Side-chain changes in a nanobody directed at dTTP/UTP pyrophosphatase

The target is dTTP/UTP pyrophosphatase: MLILASNSPRRKKLLEDAGVRFKVVSKPTDETVKERLKPEDYVMHLSLKKANEVFVDYTEDVVVAADTIVVYNGEILGKPVDEDHAFKMLKMLKAERHEVYTGVTIMSKDKQKTFYSVSEVWMKEYSELQILEYIKTGEPLDKAGAYAIQGLGEQLVDHFSGDFFTIVGLPLKQLLTELKTFDY

The starting nanobody, numbered sequentially along its chain, is: EVQLVESGGGVVQPGRSLRLSCAASGFDIDHYTMHWVRQAPGKGLEWIGNINIVGAADYNPSLKSLVTISRDDSTNTLYLQMNSLRAEDTAIYYCARESSFDDDSSDIESLDYWGKGTLVTVSS

Predicted starting complex, target first:
Amino acid sequence: MLILASNSPRRKKLLEDAGVRFKVVSKPTDETVKERLKPEDYVMHLSLKKANEVFVDYTEDVVVAADTIVVYNGEILGKPVDEDHAFKMLKMLKAERHEVYTGVTIMSKDKQKTFYSVSEVWMKEYSELQILEYIKTGEPLDKAGAYAIQGLGEQLVDHFSGDFFTIVGLPLKQLLTELKTFDY
Amino acid sequence: EVQLVESGGGVVQPGRSLRLSCAASGFDIDHYTMHWVRQAPGKGLEWIGNINIVGAADYNPSLKSLVTISRDDSTNTLYLQMNSLRAEDTAIYYCARESSFDDDSSDIESLDYWGKGTLVTVSS
């Protein structure tokens, strides 16, 4: 059985839209990282941690976990803590380029694969009114960098380079390719 | 901006085939599940089918033998092939993009962008 170890509605939707059969099981994860890691190592480390936390109870299954971060000027932007923080994040990203990293771990009793994908995103010259109206939707509050490219936040993005699904939160094509070597 | 433009409608004789096109702009068509929906005169919306992000199509069971949905990622175009057309297939045909937000069904109400439609009239 394939298990998605994520509460992300976006990741769930992507696997559903790909016609993959799975169930959702997630656990709270302490995302504290004691050492400073490069963005790629950070997302791979957290994806592995999240997969392990579920896998200990599902050792006969294949577990998929992921972690997504927004990186701007070398700094990791997490989820906003409130609407004021979301506003500051979107104001910071306005008319700028940032990177989105997604790390993925696939884990079974016999084998394990961890990888990452990175894409670049350029934001539009949006107004403060547009930021405030977007925040009122509630969409930004559980998203790294305070926006979703595949949703209402689509209107804030000018263009991107690289894999679209990495920005959404799950590098689907690479994941599906890797899953072919797992028995689930 | 996201736009969907249907074309290929018109007057056709019963028994003939017709292919409708839906040109998408402002997004890549293979990033979303895409749908065809129709509305006959005086009737409600009828779901025809969809094509998912990996290219697998699913159809309304009552139409499955008569229609084929495909897409061409290089031209960003969705297609609806209709065969053995009948007078009851007279309708406005819409393409639509499935919303990525709060979706636990293939409900028509989960469709966030629609084209303006193309009219197909099956008439002798």

All structures and binding changes described here are computational predictions, not measurements.

The first trial makes the mutation His31Asn in the nanobody's CDR1, and predicted affinity decreases. His31 lies against target Phe164 and Phe165 and forms a backbone hydrogen bond to target Gln150. Asparagine keeps some polar character but has no ring, so it probably covers the two phenylalanines less well, although the variant cannot be placed reliably enough to show this. The starting design remains the baseline.

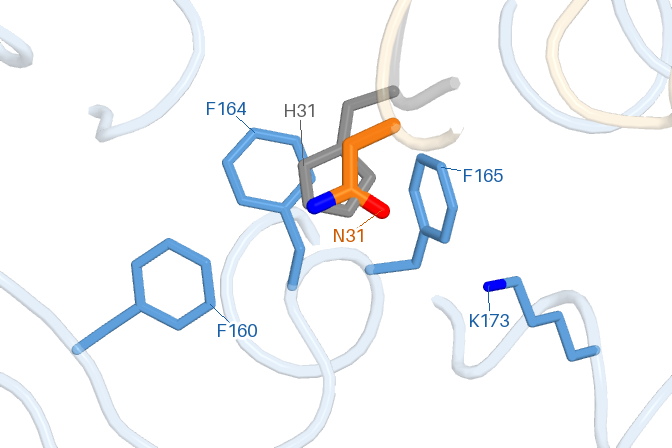
His31Asn, with the old side chain in gray, the new one in orange, and target Phe160, Phe164, Phe165 and Lys173 in blue. Each close-up shows one of several predicted models, with close polar atoms joined by dashes; the text goes by what most predictions agree on, which may be fewer bonds.

With Asp28Met, also in CDR1, the modelled interaction gets stronger. Asp28 only grazes target Phe160, and the methionine makes no lasting contact with the target. Removing a charge beside a hydrophobic residue may help, but the contacts themselves do not explain the gain. The Met28 design becomes the baseline.

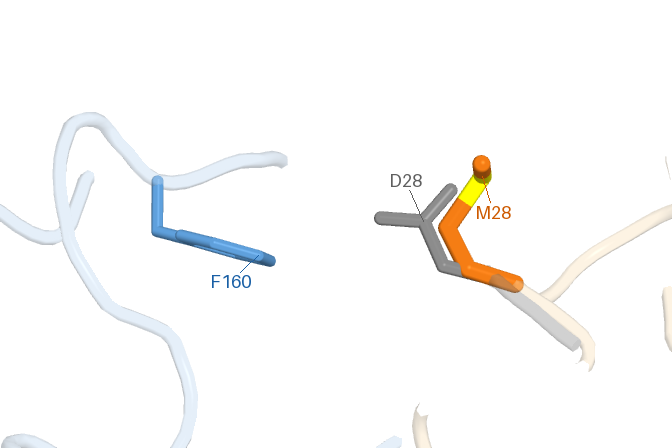
Asp28Met beside target Phe160.

Phe101His, in CDR3, is predicted to diminish binding sharply. Phe101 rests on target Arg10 in the starting design but has no consistent partner in the current baseline, and the histidine variant has no dependable binding geometry. A smaller, more polar ring may support the loop or the interface less well, though the contacts leave the size of the loss unexplained. Phe101 stays.

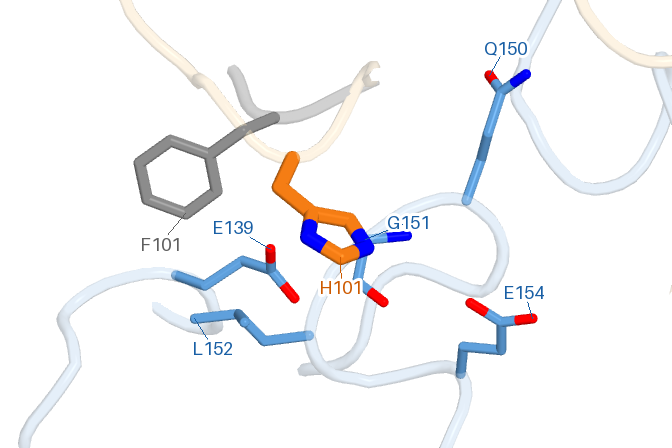
Phe101His with target Glu139, Gln150, Gly151, Leu152 and Glu154.

The next trial pairs Asn52Arg in CDR2 with Arg97His in CDR3, and predicted affinity is lower. In the baseline, Asn52 sits against target Asp17 and hydrogen bonds to its backbone, while Arg97 forms a salt bridge with target Glu154. The new contacts are uncertain. A long arginine may not fit where asparagine does, and a mostly neutral histidine is a poor partner for glutamate, so either mutation could be responsible. Neither is kept.

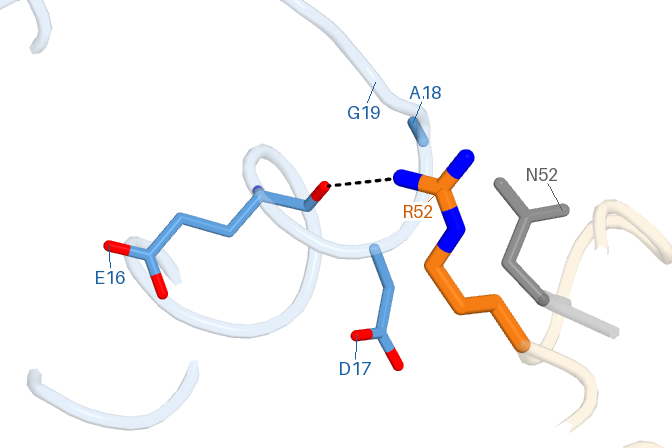
Asn52Arg next to target Glu16, Asp17, Ala18 and Gly19.

Tyr32Glu in CDR1 makes the modelled interaction much weaker. The tyrosine packs against target Gln150, a residue that the nanobody's His31 and Ser100 also engage. Glutamate replaces a broad aromatic surface with a negative charge that is costly to shield from water. That is a plausible cause, though the variant yields no trustworthy structure to check it against. The baseline keeps Tyr32.

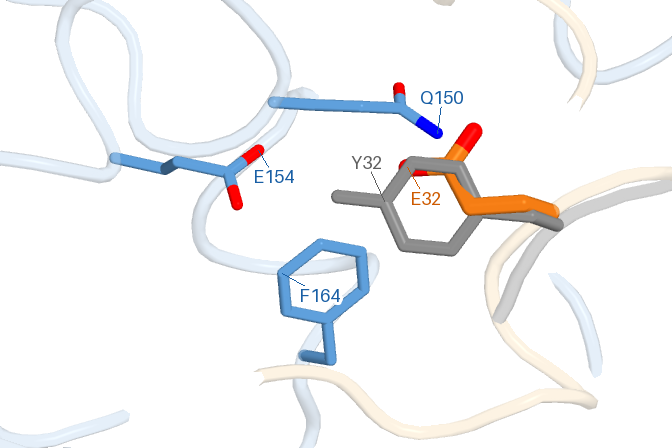
Tyr32Glu with target Gln150, Glu154 and Phe164.

When the CDR3 mutations Ser100Pro and Phe101Asp are made together, predicted affinity decreases. Ser100 touches target Gln150 and hydrogen bonds to its backbone. Proline cannot donate a hydrogen bond and restricts the loop's shape, while aspartate puts a charge in place of the neighboring hydrophobic ring. How this variant sits on the target is unresolved, and the two effects cannot be separated. Both mutations are dropped.

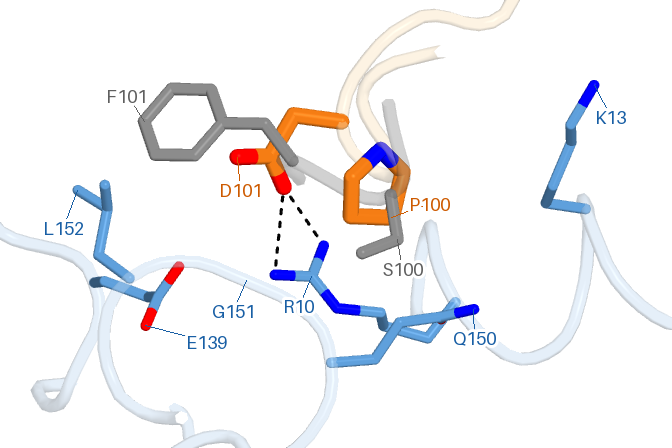
Ser100Pro and Phe101Asp among target Arg10, Lys13, Glu139, Gln150, Gly151 and Leu152.

Asp102Asn, further along CDR3, leaves predicted affinity essentially unchanged. Asp102 forms salt bridges with target Arg10 and Lys143 but also lies near the like charge of target Asp142, whereas the neutral asparagine merely brushes target Lys13. Elsewhere, Phe101 gains contact with target Gly151, while the His31 hydrogen bond and the Arg97 salt bridge disappear. Relief from repulsion and the new packing may offset these losses. With no net gain, Asp102 is retained.

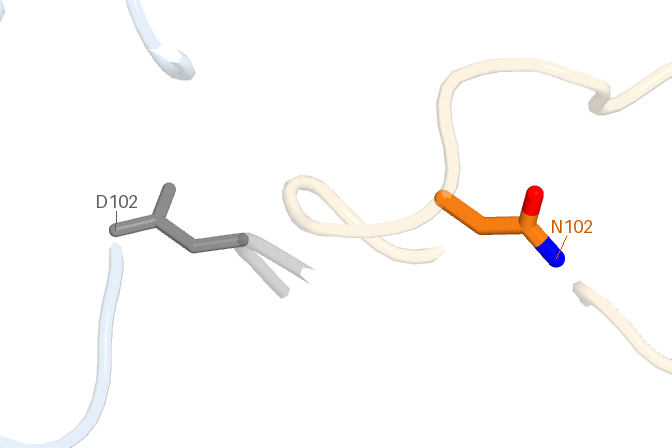
Asp102Asn, with the previous nanobody superimposed on the new pose.

Asn52Ser in CDR2 is predicted to diminish binding. Serine can form hydrogen bonds, but it is shorter than asparagine and may be unable to reach the backbone of target Asp17 or pack against that residue. Its actual contacts cannot be assigned with confidence. The result suggests that being small and polar is not sufficient here, and the baseline stands.

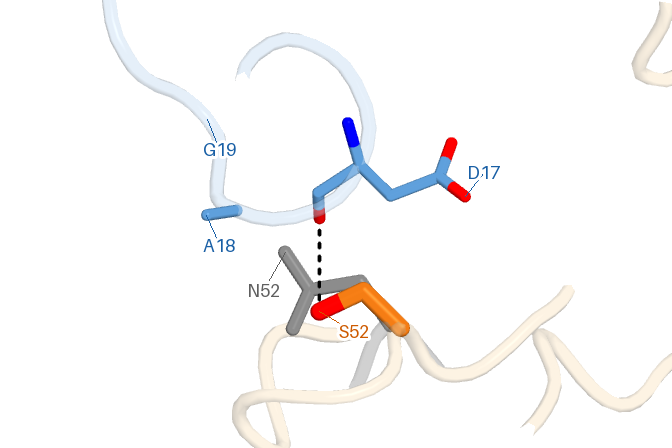
Asn52Ser beside target Asp17, Ala18 and Gly19.

Arg97His is now tested alone, and the modelled interaction gets weaker. The arginine's salt bridge with target Glu154 is lost, and the histidine finds no stable partner on the target. This position at the base of CDR3 appears to need the reach and positive charge that arginine supplies. The mutation could thus account for at least part of the loss seen when it accompanies Asn52Arg. Arg97 stays.

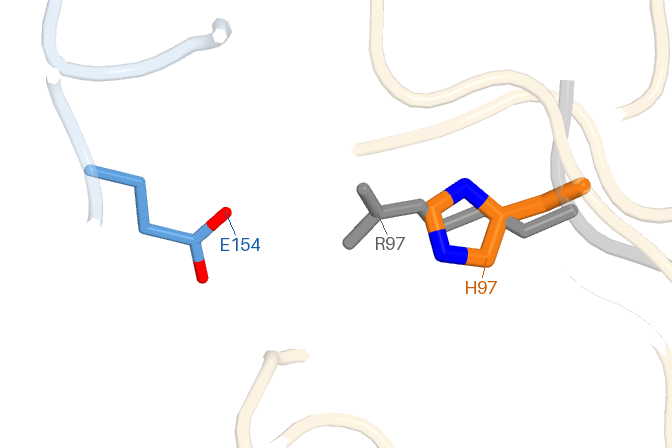
Arg97His with target Glu154.

Combining Ile53Arg in CDR2 with Ser100Tyr in CDR3 gives lower predicted affinity. Ile53 nestles into a largely hydrophobic patch formed by target Ala18, Phe165 and Leu172, along with Asp17. Arginine would bring a long, charged side chain into that patch, while tyrosine adds bulk where Ser100 meets target Gln150. No reliable arrangement emerges for the pair, and this trial alone cannot assign the loss to either. The baseline is unchanged.

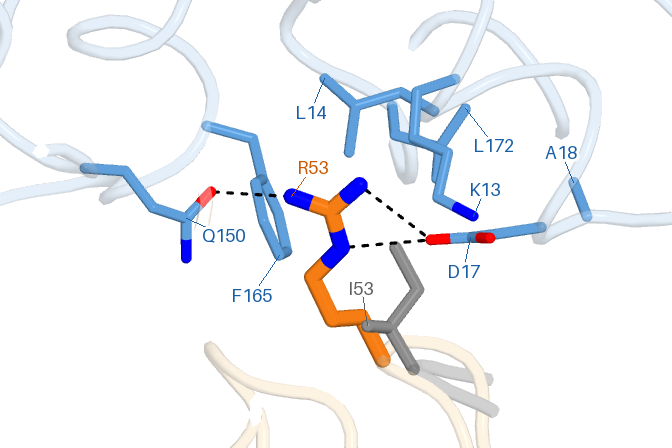
Ile53Arg among target residues including Leu14, Asp17, Ala18, Phe165 and Leu172.

With Asn52Phe in CDR2, predicted affinity decreases steeply. The phenyl ring cannot reproduce the asparagine's hydrogen bond to the backbone of target Asp17, and it may crowd that part of the helix, although its placement is uncertain. Since a smaller polar residue and a larger nonpolar one both fare worse, the position probably depends on size and hydrogen bonding together. Asn52 is kept.

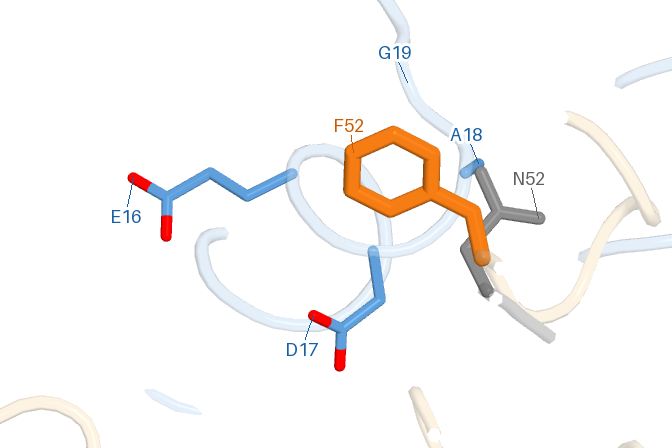
Asn52Phe next to target Glu16, Asp17, Ala18 and Gly19.

The next trial combines Met28Asp in CDR1 with Ser100Tyr in CDR3, and predicted affinity increases. Asp28 resumes its glancing contact with target Phe160. Tyr100 gives up the serine's contacts with target Gln150 and instead lies across target Pro9, Arg10 and Lys13, with a backbone hydrogen bond to Arg10. An aromatic ring suits such a surface, made of a proline ring and the long stems of basic side chains. Additional packing appears between Tyr32 and target Phe164, Phe101 and target Glu139, and Asp103 and target Gly138.

This design becomes the baseline. Because position 28 is back to its original residue, the design differs from the start only by Ser100Tyr, which therefore accounts for its advantage over the start. By inference, Ile53Arg is the likelier cause of the loss in the earlier pairing with Ser100Tyr.

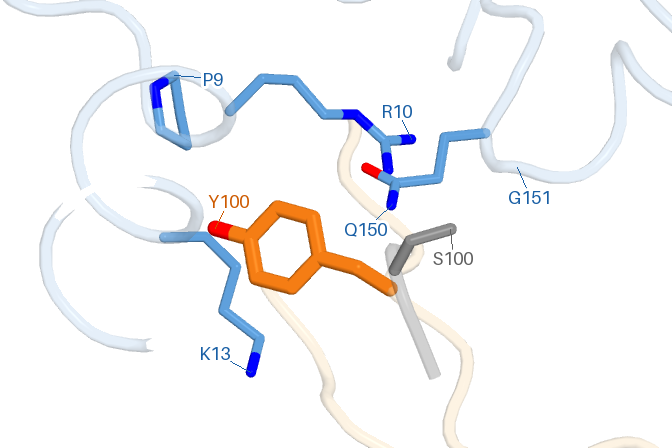
Ser100Tyr with target Pro9, Arg10, Lys13, Gln150 and Gly151.

Asp104Ser, in CDR3, is predicted to boost binding. Asp104 holds its negative charge close to target Asp142, whereas serine is neutral and makes only light contact with target Gly138. Since so little new contact forms, the gain most likely comes from removing repulsion. Ser104 joins Tyr100 in the baseline.

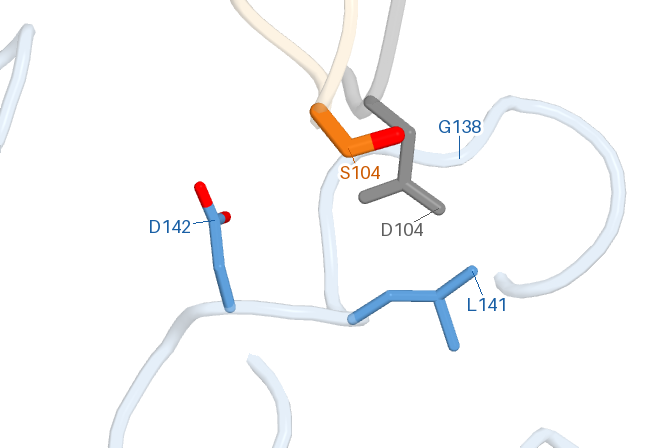
Asp104Ser near target Gly138, Leu141 and Asp142.

At the adjacent position, Asp103Gly makes the modelled interaction weaker. Asp103 rests against target Gly138, and glycine does not maintain that contact. Target Arg10 also loses both its backbone hydrogen bond from Tyr100 and its salt bridge with Asp102. Glycine's flexibility may loosen the stretch of CDR3 that positions these neighbors, spreading the cost beyond the mutated site. Asp103 is retained.

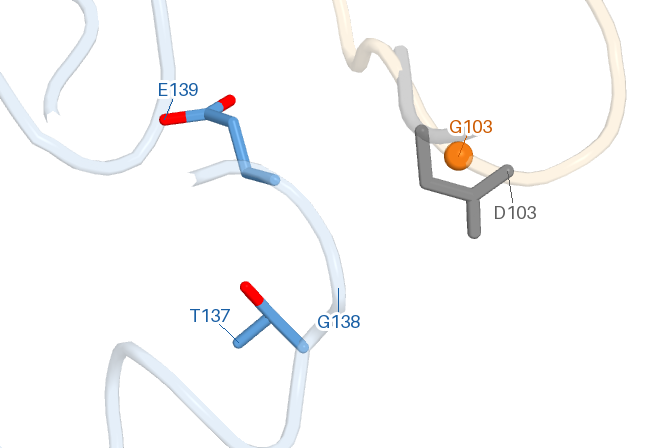
Asp103Gly beside target Thr137, Gly138 and Glu139.

For Asp30Glu in CDR1 together with Tyr100Pro in CDR3, predicted affinity is lower. Either acid at position 30 only skims target Phe165. Proline at position 100 touches target Gln150, abandoning the tyrosine's packing on target Pro9, Arg10 and Lys13 and its hydrogen bonds to the first two. The nanobody shifts as well. Ile53 gains contact with target Ala18 and Phe101 trades target Leu152 for Gly151, while Tyr32 leaves target Phe164 and Arg97 loses its salt bridge. These changes point toward the proline, but the trial does not isolate it. Neither mutation is carried forward.

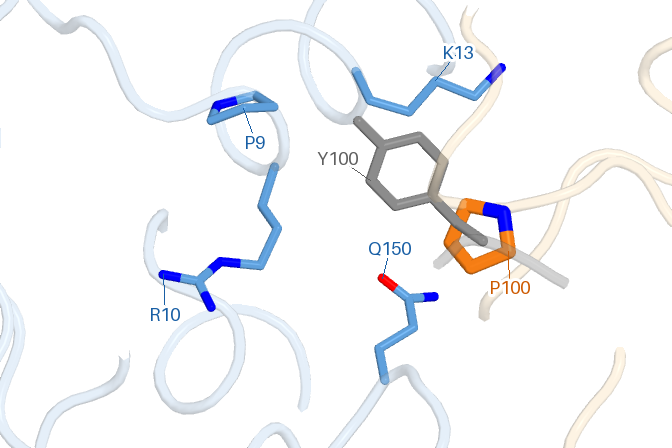
Tyr100Pro with target Pro9, Arg10, Lys13 and Gln150.

When Asp28Tyr and His31Tyr are introduced together in CDR1, the modelled interaction gets much weaker. In the baseline, Asp28 scarcely reaches target Phe160, while His31 fits against target Phe164 and Phe165. Tyrosines might seem natural partners for these rings, but the variant settles into no clear binding mode. The space at position 31 may be too tight for tyrosine, though a penalty at position 28 cannot be excluded. The baseline is kept.

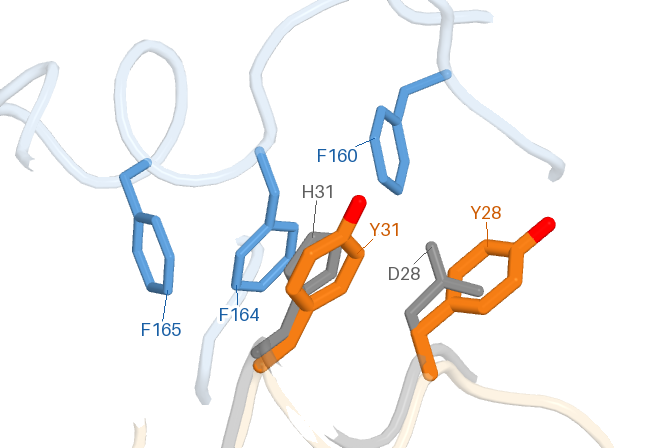
His31Tyr and Asp28Tyr near target Phe160, Phe164 and Phe165.

The best design overall carries Ser100Tyr and Asp104Ser. Its predicted affinity is much higher than that of the starting design, and its interface is modelled with moderate confidence.

Its sequence is: EVQLVESGGGVVQPGRSLRLSCAASGFDIDHYTMHWVRQAPGKGLEWIGNINIVGAADYNPSLKSLVTISRDDSTNTLYLQMNSLRAEDTAIYYCARESYFDDSSSDIESLDYWGKGTLVTVSS

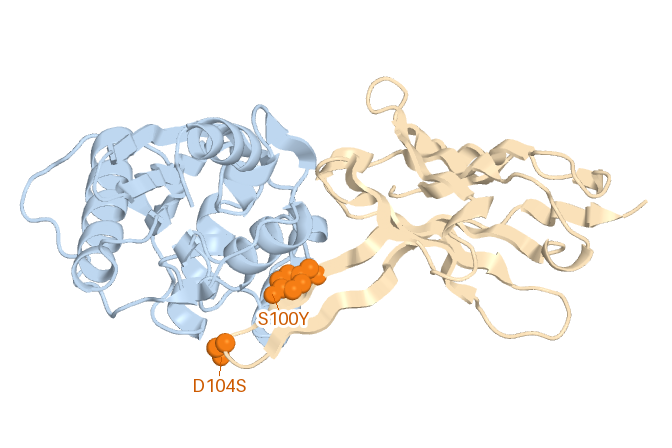
The final complex, with the target in pale blue, the nanobody in pale orange, and the side chains introduced by Ser100Tyr and Asp104Ser as orange spheres.

Against this target, the predictions favor a binder that covers target Gln150, Phe164 and Phe165 with rings, histidine at position 31 and tyrosine at 32. In CDR2, they favor asparagine at 52 to reach the backbone of target Asp17, and a hydrophobic residue such as isoleucine at 53 against target Phe165 and Leu172. In CDR3, they favor arginine at 97 to pair with target Glu154, tyrosine at 100 across target Pro9, Arg10 and Lys13, and phenylalanine at 101, which in the final model meets target Thr137, Glu139 and Leu152.

Charge is best judged locally. The binder's Glu98 and Glu109, neither of them varied, form salt bridges with target Lys13, and Asp102 appears to balance attraction against repulsion, but position 104, near target Asp142, does better as a neutral serine. The predictions argue against asparagine at 31, glutamate at 32, serine or phenylalanine at 52, histidine at 97 or 101, and glycine at 103. Arginine at 53, proline at 100 and tyrosines at 28 and 31 are also suspect, on the less direct evidence of paired mutations.